# Editing an antibody against the FliS chaperone

The target is the bacterial flagellar secretion chaperone FliS: MKDGYTAYQTANIDTADQGKLILIAYDVAIKHCRLALEIFADRTKAEERTKHLFKVQDAVAELMGALRLDVGDIAKNLYRLYEYMNWRLVNAGIKQKPEHVQEVLGYLTDLRGAWKDAVESIKAQKKVSMDNGQPASIAVSG

The starting antibody Fv, with heavy (HC) and light (LC) chains each numbered sequentially: VH: QVQLVQSGAEVKKPGSSVKVSCKASGYTSDTKIIHWVRQAPGQGLEWMGWIIAKFDLAQYNEKFKGRVTITADKSTSTAYMELSSLRSEDTAVYYCARRDYGTFYWGQGTTVTVSS VL: DIQMTQSPSSLSASVGDRVTITCKASQNISDFLAWYQQKPGKAPKSLISSASYLHSGVPSRFSGSGSGTDFTLTISSLQPEDFATYFCQQLYSKPKTFGQGTKVEIK

The predicted pose of the binder on its target:
Amino acid sequence: MKDGYTAYQTANIDTADQGKLILIAYDVAIKHCRLALEIFADRTKAEERTKHLFKVQDAVAELMGALRLDVGDIAKNLYRLYEYMNWRLVNAGIKQKPEHVQEVLGYLTDLRGAWKDAVESIKAQKKVSMDNGQPASIAVSG
Amino acid sequence: QVQLVQSGAEVKKPGSSVKVSCKASGYTSDTKIIHWVRQAPGQGLEWMGWIIAKFDLAQYNEKFKGRVTITADKSTSTAYMELSSLRSEDTAVYYCARRDYGTFYWGQGTTVTVSS
Amino acid sequence: DIQMTQSPSSLSASVGDRVTITCKASQNISDFLAWYQQKPGKAPKSLISSASYLHSGVPSRFSGSGSGTDFTLTISSLQPEDFATYFCQQLYSKPKTFGQGTKVEIK
Repeated sequence: MKDGYTAYQTANIDTADQGKLILIAYDVAIKHCRLALEIFADRTKAEERTKHLFKVQDAVAELMGALRLDVGDIAKNLYRLYEYMNWRLVNAGIKQKPEHVQEVLGYLTDLRGAWKDAVESIKAQKKVSMDNGQPASIAVSG
Repeated sequence: QVQLVQSGAEVKKPGSSVKVSCKASGYTSDTKIIHWVRQAPGQGLEWMGWIIAKFDLAQYNEKFKGRVTITADKSTSTAYMELSSLRSEDTAVYYCARRDYGTFYWGQGTTVTVSS
Repeated sequence: DIQMTQSPSSLSASVGDRVTITCKASQNISDFLAWYQQKPGKAPKSLISSASYLHSGVPSRFSGSGSGTDFTLTISSLQPEDFATYFCQQLYSKPKTFGQGTKVEIK
């Protein structure tokens, strides 16, 4: 269990800067999910909706590209989830299903909290390490 | 509309374990996120963790580290929360909540009483 | 952990009153805040997500506002069915903490 909790951290970030980039990608994806949903039913804004969905897919692709798939099952499972999210976004555009965008937004929201916690834990460990000369360690659980 | 049905009330002794089930009635998918939240008598709500069964992803509140396990059976669309080494302060109503379209649909709650 | 502090802990109000409940986060949570209503013996019910998004089926007399650390739930004209306990929850960081609740009672 303890190894499972730290696997998110091990799979994806070693530093607070890496974690910040992940959080930026999440925030971009969340923003554009919300923007697409606001105009989803407006047929006069179909091109604008498509641009927003494309930005979500781009942000998810950045998250997929940042995964370290050789370090454990969590990274592979996240990759599978991100692939599923992109598939849902494509289907949302083709089948005009806003509920697929809502589903993706839900995943992004719930996963984002874990990444934020991981980033804050790395900052706290580095602060303690600098104050006391102790090696920084990642005590974040997933 | 999907309904979440939880297992019945349980009375447990300190030091034992409890496993609460949460099953979606009707059609559902193992891709939905299931959260677990508890509420001690007369108290506020406390988030315990979540699971996405299809992708074998879960997260836990660190407060319960080592004592809580959240699992799911994909074939029965049932999520489980097991809390071990029970203490009297674990007496609470335990809720599952499924995230759907940006909101949560809640189970009816399962009362767990821990008493000697 | 991010602490969520609600004010007031309880209040008494009459049908038709405008009711305001506040929720303060111990750090910036952007707009990652939800509001819930809970009646005795019942599961919570989602009212608002993302600080201000009113869910389908929730009466328009409910509204939410705020960003950063300070958030408000407003009931513009209190109805008999609105006497309940209200909770906020932050979704910004794990653990996803709740406020202690605000009980709205009949005056």

All structures and changes in binding described here are computed predictions, not measurements.

## Trial 1

HC I33L and F55Y alter two hydrophobic contacts. HC Ile33 rests against target Tyr107 and Asp110, and HC Phe55 against target Arg80, Leu81 and Tyr84.

A quick pass predicts that the pair badly hurts binding. The model cannot place the antibody reliably, so there are no contacts to explain why.

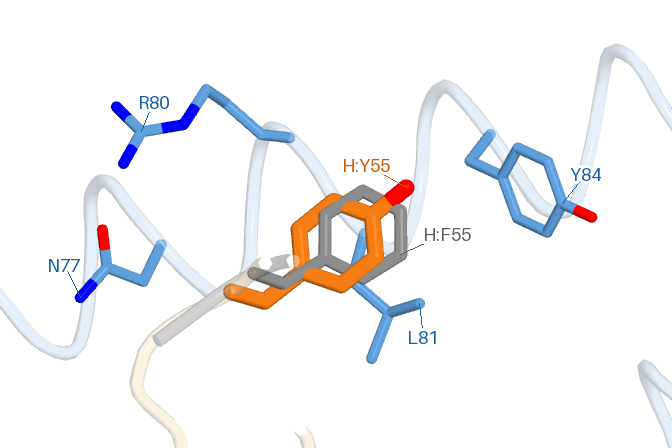
HC F55Y near target Asn77, Arg80, Leu81 and Tyr84, with the old side chain gray, the new one orange and target residues blue. In every panel, a dashed line is a polar contact in that particular model; the text goes by what most predictions agree on, which may be fewer bonds.

## Trial 2

HC F55Y is now paired with LC L91I, where the leucine only grazes target Thr109.

Given these edits, the variant is expected to fall far short of the parent. LC Ile91 sits closer against target Thr109, and HC Tyr55 hydrogen-bonds to target Asn77 through backbone. However, HC Tyr55 and Thr31 both lose target Tyr84. The added hydroxyl may fit poorly, although F55Y is never tested alone.

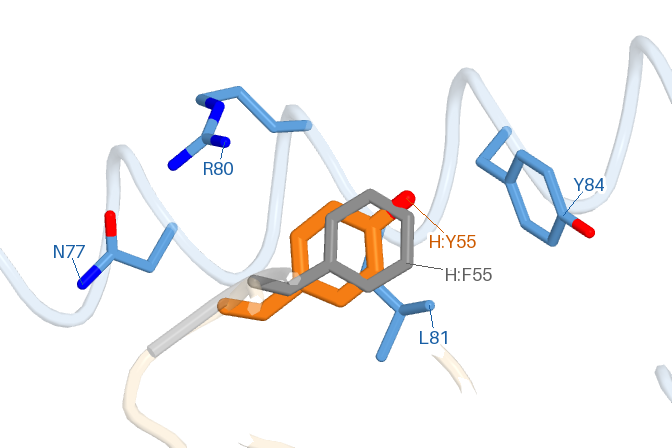
HC F55Y with target Asn77, Arg80, Leu81 and Tyr84.

## Trial 3

HC K54Y replaces a CDR-H2 lysine that makes a backbone hydrogen bond with target Arg80.

Following this edit, the modelled complex shows improved binding, and the variant becomes the parent. HC Tyr54 has no consistent target contact here, so the contacts leave the gain unexplained. Removing a positive charge near an arginine may help.

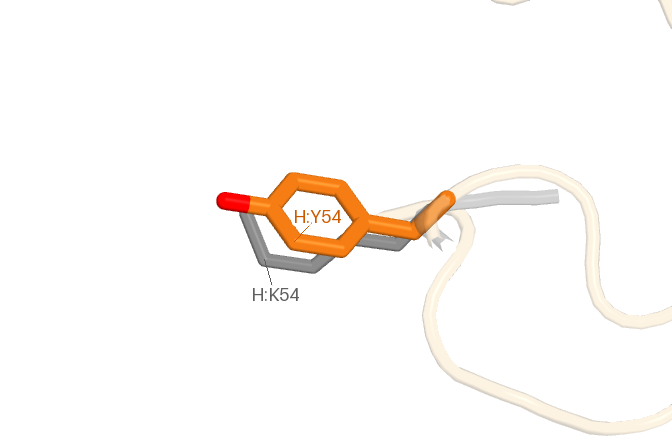
HC K54Y, with no target residue close enough to be drawn.

## Trial 4

HC T31S and K32R lie in CDR-H1. HC Thr31 touches target Tyr84 and makes a backbone hydrogen bond with target Tyr107, while HC Lys32 sits near the like charge of target Arg88.

On a quick pass, the pair seems to hurt predicted binding severely. HC Ser31 keeps the hydrogen bond but loses target Tyr84, plausibly for want of a methyl group. HC Arg32 leaves the repulsion in place. Either edit could be responsible.

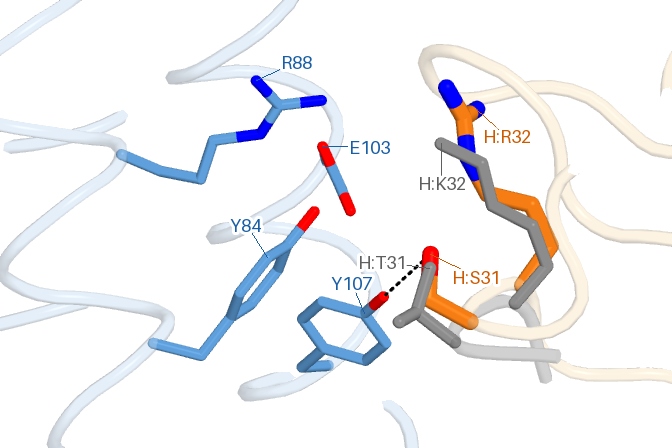
HC T31S and K32R with target Tyr84, Arg88, Glu103 and Tyr107.

## Trial 5

HC Y101G and G102E move bulk along CDR-H3. HC Tyr101 leans on target Glu99, and HC Gly102 brushes target Gln102.

With both edits, the variant is expected to surpass the parent, and it takes over that role. HC Gly101 only skims the target, but HC Glu102 forms a salt bridge with target Arg34 and lies against target Leu105. The new contacts or a more flexible position 101 could account for the gain.

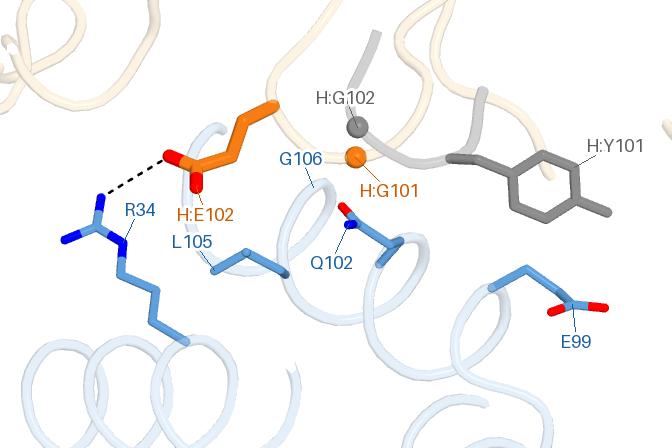
HC Y101G and G102E with target Arg34, Glu99, Gln102, Leu105 and Gly106.

## Trial 6

HC W50A and L57Q change CDR-H2. HC Trp50 covers target Asp110 and Leu111, and HC Leu57 meets target Asn77, Leu78 and Leu81.

After these edits, the modelled complex shows greatly impaired binding. HC Ala50 no longer reaches the target, HC Gln57 touches target Gly4 instead, and the antibody shifts position. Stripping two hydrophobic side chains from a leucine-rich patch probably removes important support.

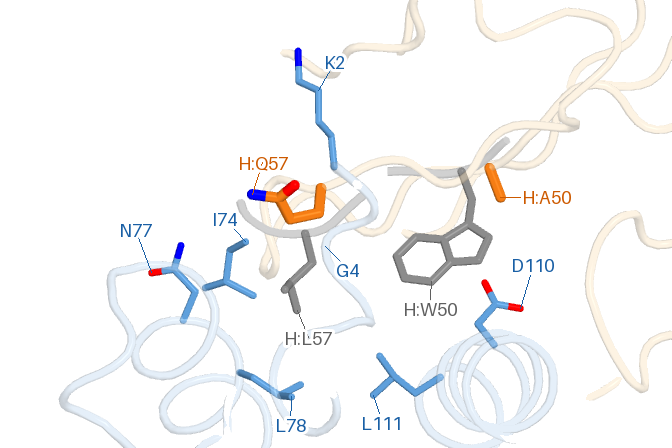
HC W50A and L57Q with target Gly4, Asn77, Leu78, Asp110 and Leu111.

## Trial 7

LC K94Q and K96Y replace two CDR-L3 lysines. LC Lys94 forms a salt bridge with target Asp117 and a main-chain hydrogen bond with target Gly113. LC Lys96 pairs with target Asp110.

A quick pass predicts that the edits help binding, and this variant becomes the parent. LC Gln94 keeps the main-chain bond and nestles against target Gly113, Ala114 and Asp117. LC Tyr96 hydrogen-bonds to target Asp110 and covers target Gly113. Closer fit may outweigh the two lost salt bridges, especially as HC Arg99 already supplies a charge for target Asp110.

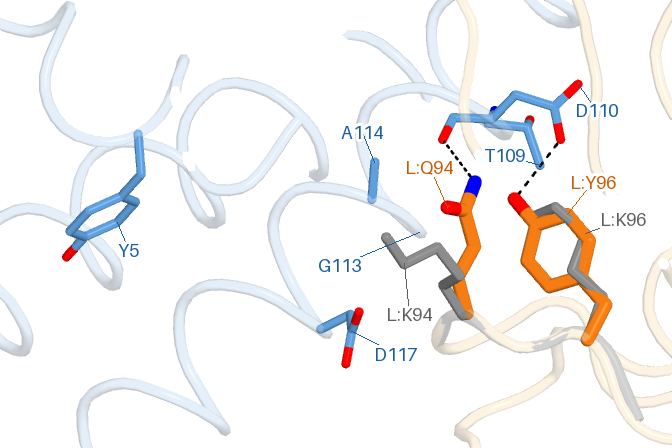
LC K94Q and K96Y with target Asp110, Gly113, Ala114 and Asp117.

## Trial 8

HC I52V shortens a side chain resting on target Tyr107. HC D56S replaces an aspartate that makes a backbone hydrogen bond with target Asn77.

The variant is expected to roughly equal the parent, which stays. HC Val52 makes lighter contact, while HC Ser56 keeps the hydrogen bond, which apparently does not need the aspartate's charge.

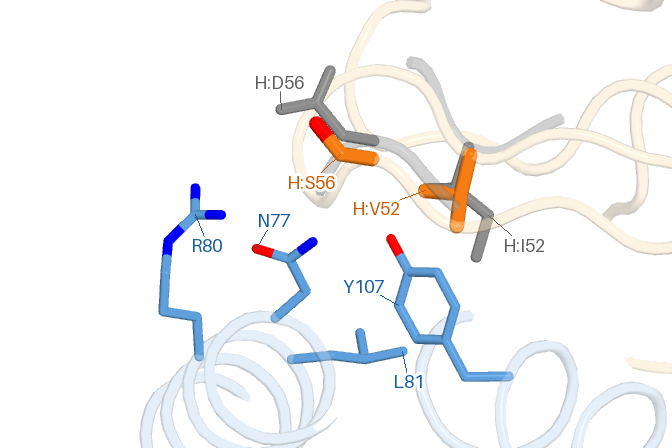
HC I52V and D56S with target Asn77, Arg80, Leu81 and Tyr107.

## Trial 9

HC T28S changes a residue with no regular target contact, and HC T31R replaces the threonine beside target Tyr84 and Tyr107.

Following these edits, predicted binding is essentially unchanged, and neither is kept. HC Ser28 stays clear of the target, and HC Arg31 preserves both contacts. Its long aliphatic stem may reach target Tyr84 where serine could not.

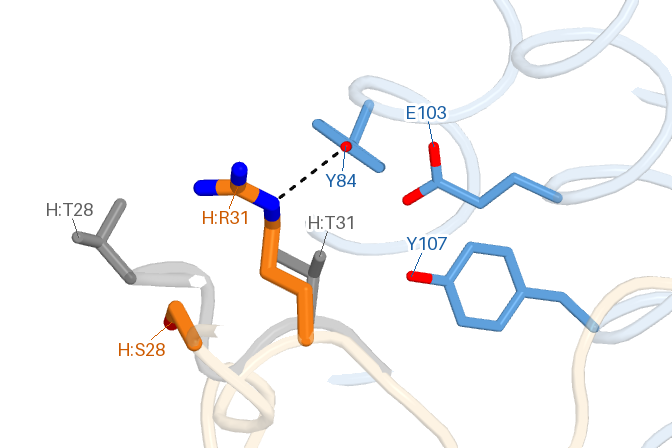
HC T28S and T31R with target Tyr84, Glu103 and Tyr107.

## Trial 10

HC E102T replaces the glutamate that pairs with target Arg34 and touches target Leu105.

A quick pass predicts a neutral effect on binding, so the parent stands. HC Thr102 loses the salt bridge but still meets target Leu105. The bridge thus seems dispensable and is unlikely to explain trial 5 alone.

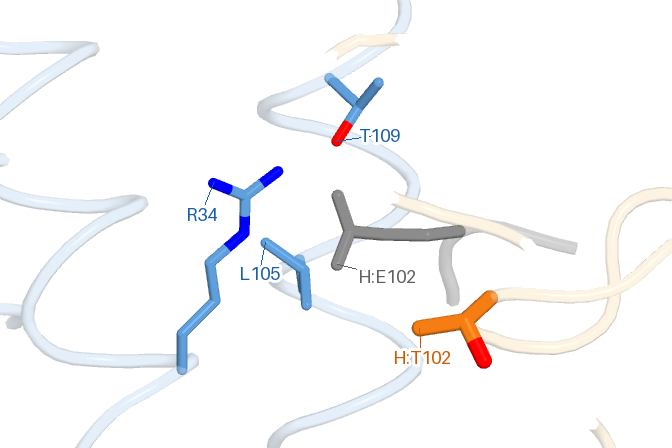
HC E102T with target Arg34, Leu105 and Thr109.

## Trial 11

LC D31L replaces another salt-bridge partner of target Arg34. LC Y92E replaces a tyrosine lying along target Arg112 and Lys116, with a backbone hydrogen bond to the former.

Given both edits, the variant is expected to match the parent, which is retained. LC Leu31 loses contact, while LC Glu92 keeps the hydrogen bond and forms salt bridges with both basic residues. A loss and a gain may cancel, or both may be small.

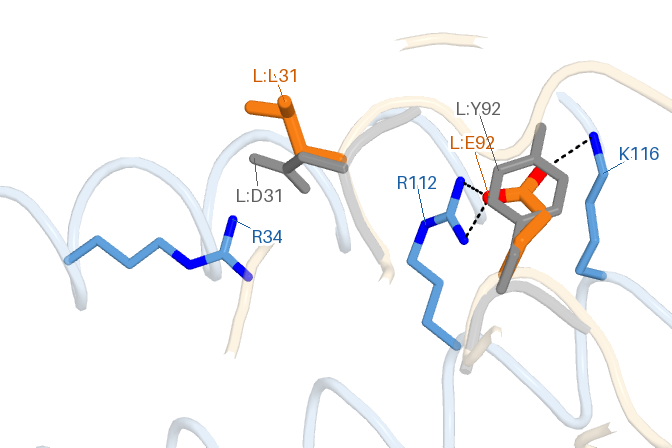
LC D31L and Y92E with target Arg34, Arg112 and Lys116.

## Trial 12

HC F55N puts a small polar residue in place of the ring touching target Arg80, Leu81 and Tyr84.

The modelled complex shows about the same binding, and the edit is dropped. HC Asn55 keeps target Leu81 and hydrogen-bonds to the backbone of target Asn77. HC Ile52 and Tyr54 close in on target Leu81, probably compensating. The ring therefore appears replaceable, and its lost contact with target Tyr84 cannot alone explain trial 2.

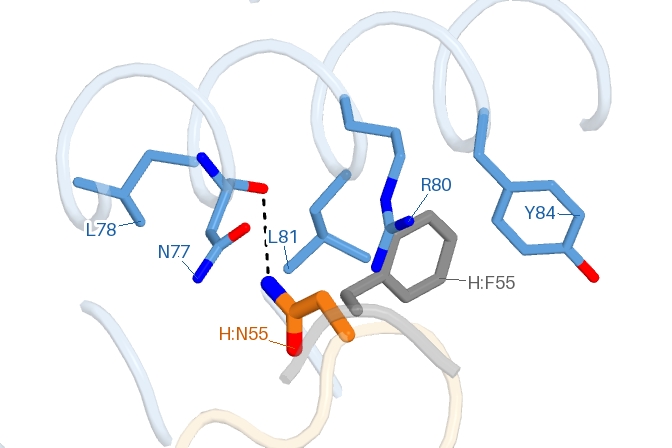
HC F55N with target Asn77, Leu78, Arg80, Leu81 and Tyr84.

## Trial 13

LC Q94K restores lysine where glutamine meets target Gly113, Ala114 and Asp117. LC Y96H replaces the tyrosine hydrogen-bonded to target Asp110.

On a quick pass, the pair looks neutral for predicted binding, leaving the parent in place. LC Lys94 regains its salt bridge with target Asp117, while LC His96 loses the hydrogen bond and only grazes target Gly113. Since lysine is tolerated at 94, the gain in trial 7 may owe more to position 96.

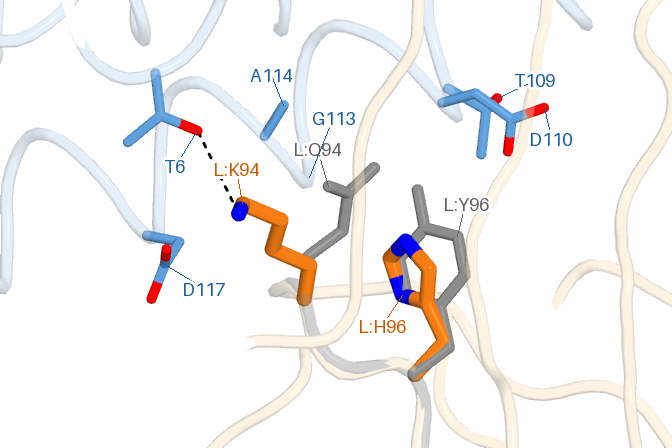
LC Q94K and Y96H with target Thr6, Asp110, Gly113, Ala114 and Asp117.

## Trial 14

HC Y54W enlarges the tyrosine, which in the current parent makes a backbone hydrogen bond with target Arg80.

This variant is expected to bind about as well as the parent and is not adopted. HC Trp54 keeps the same bond. Two different rings faring alike fits the idea that losing lysine's charge is what helps.

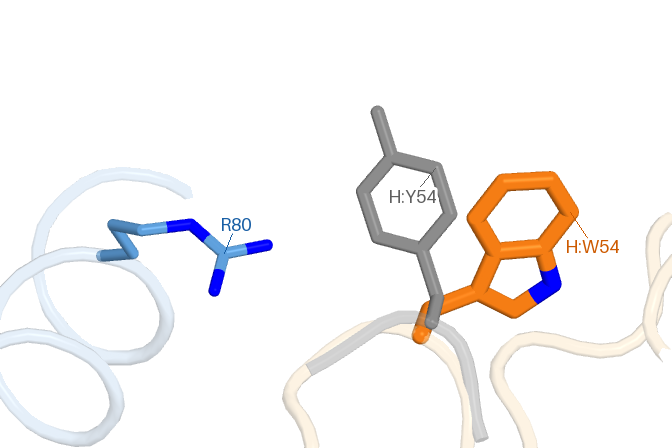
HC Y54W with target Arg80.

## Trial 15

LC Y96M replaces the ring that covers target Gly113 and hydrogen-bonds to target Asp110.

Following the edit, modelled binding is largely unchanged, so tyrosine stays. LC Met96 makes only faint contact with target Asp110. Neither the ring nor its hydrogen bond seems essential.

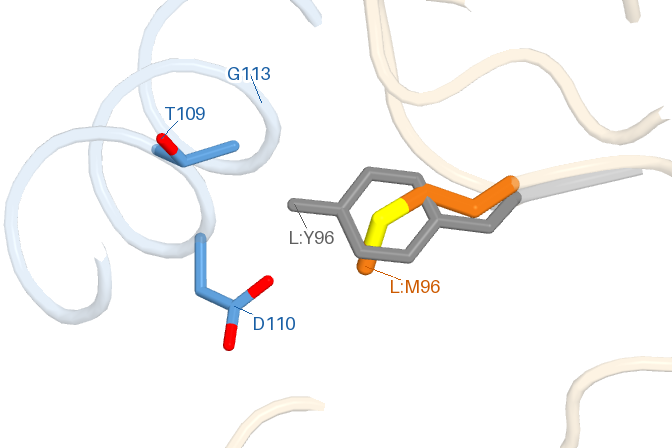
LC Y96M with target Thr109, Asp110 and Gly113.

## Trial 16

HC F55L replaces the phenylalanine against target Arg80, Leu81 and Tyr84. LC Y96K returns lysine to the position facing target Asp110 and Gly113.

A quick pass predicts that the pair hurts binding greatly. HC Leu55 touches target Asn77 and Leu81, HC Thr31 loses target Tyr84, and LC Lys96 regains its salt bridge. Lysine may be costly to bury here, given that tyrosine, histidine and methionine are all tolerated, but the leucine could also be responsible.

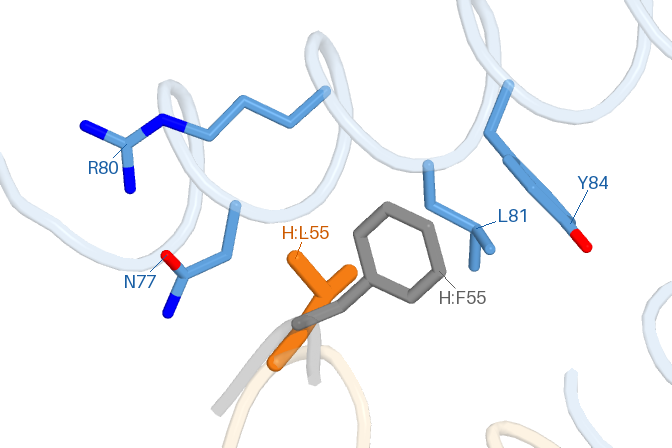
HC F55L with target Asn77, Arg80, Leu81 and Tyr84.

## Trial 17

HC H35G removes a histidine hydrogen-bonded to target Asp110. LC Y92R replaces the tyrosine against target Arg112 and Lys116.

Given these edits, the variant is expected to fall far below the parent. HC Gly35 makes no lasting contact, and LC Arg92 brings a positive charge beside two others. Both the lost bond and the repulsion are plausible causes.

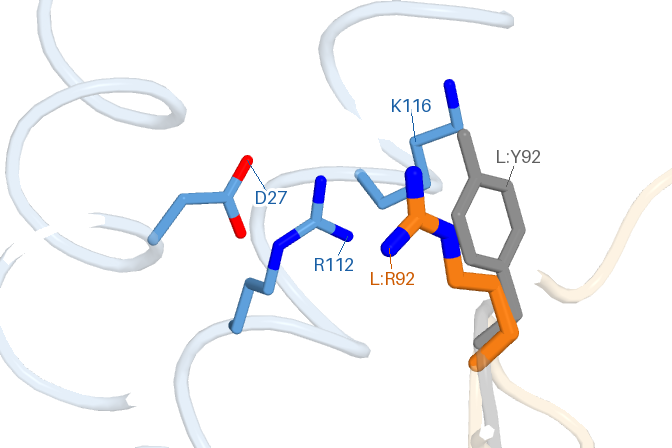
LC Y92R with target Asp27, Arg112 and Lys116.

## The resulting design

The best design is the parent from trial 7, carrying HC K54Y, Y101G and G102E and LC K94Q and K96Y. It is predicted to bind far better than the starting antibody, with a confidently modelled interface.

Its sequence: VH: QVQLVQSGAEVKKPGSSVKVSCKASGYTSDTKIIHWVRQAPGQGLEWMGWIIAYFDLAQYNEKFKGRVTITADKSTSTAYMELSSLRSEDTAVYYCARRDGETFYWGQGTTVTVSS VL: DIQMTQSPSSLSASVGDRVTITCKASQNISDFLAWYQQKPGKAPKSLISSASYLHSGVPSRFSGSGSGTDFTLTISSLQPEDFATYFCQQLYSQPYTFGQGTKVEIK

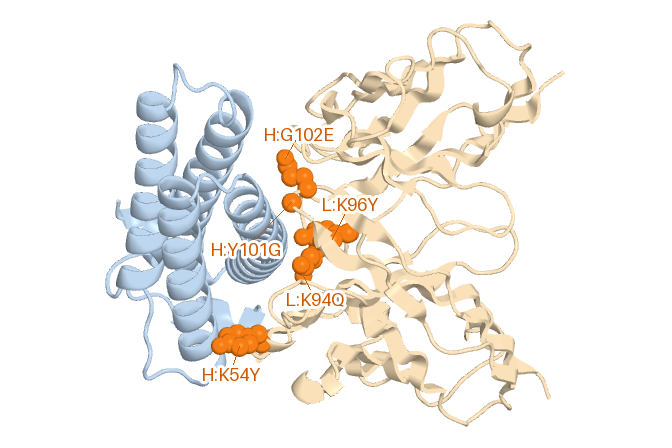
The final complex, with the target pale blue, the binder pale orange and side chains that differ from the start as orange spheres.

## What this target wants

The predictions favor a binder that surrounds target Asp110 with a hydrogen bond from HC His35, a salt bridge from HC Arg99 and cover from HC Ile33 and Trp50. They also favor hydrophobic bulk at HC 57, against target Leu78 and Leu81, and a side chain at HC 31 that reaches target Tyr84. Support for these positions comes from paired edits and persistent contacts, so their individual importance is uncertain.

Elsewhere there is latitude: tyrosine or tryptophan at HC 54, phenylalanine or asparagine at HC 55, and glutamate or threonine at HC 102, following Gly101. LC 92 accepts tyrosine or glutamate, LC 94 glutamine or lysine, and LC 96 several uncharged residues.

The predictions argue against positive charge near target Arg80, Arg112 and Lys116, and against stripping large side chains from the center of the interface. Lysine at LC 96 and tyrosine or leucine at HC 55 are also suspect. Extra salt bridges do not reliably improve predicted binding, and close fit without like-charge repulsion appears to be the better guide.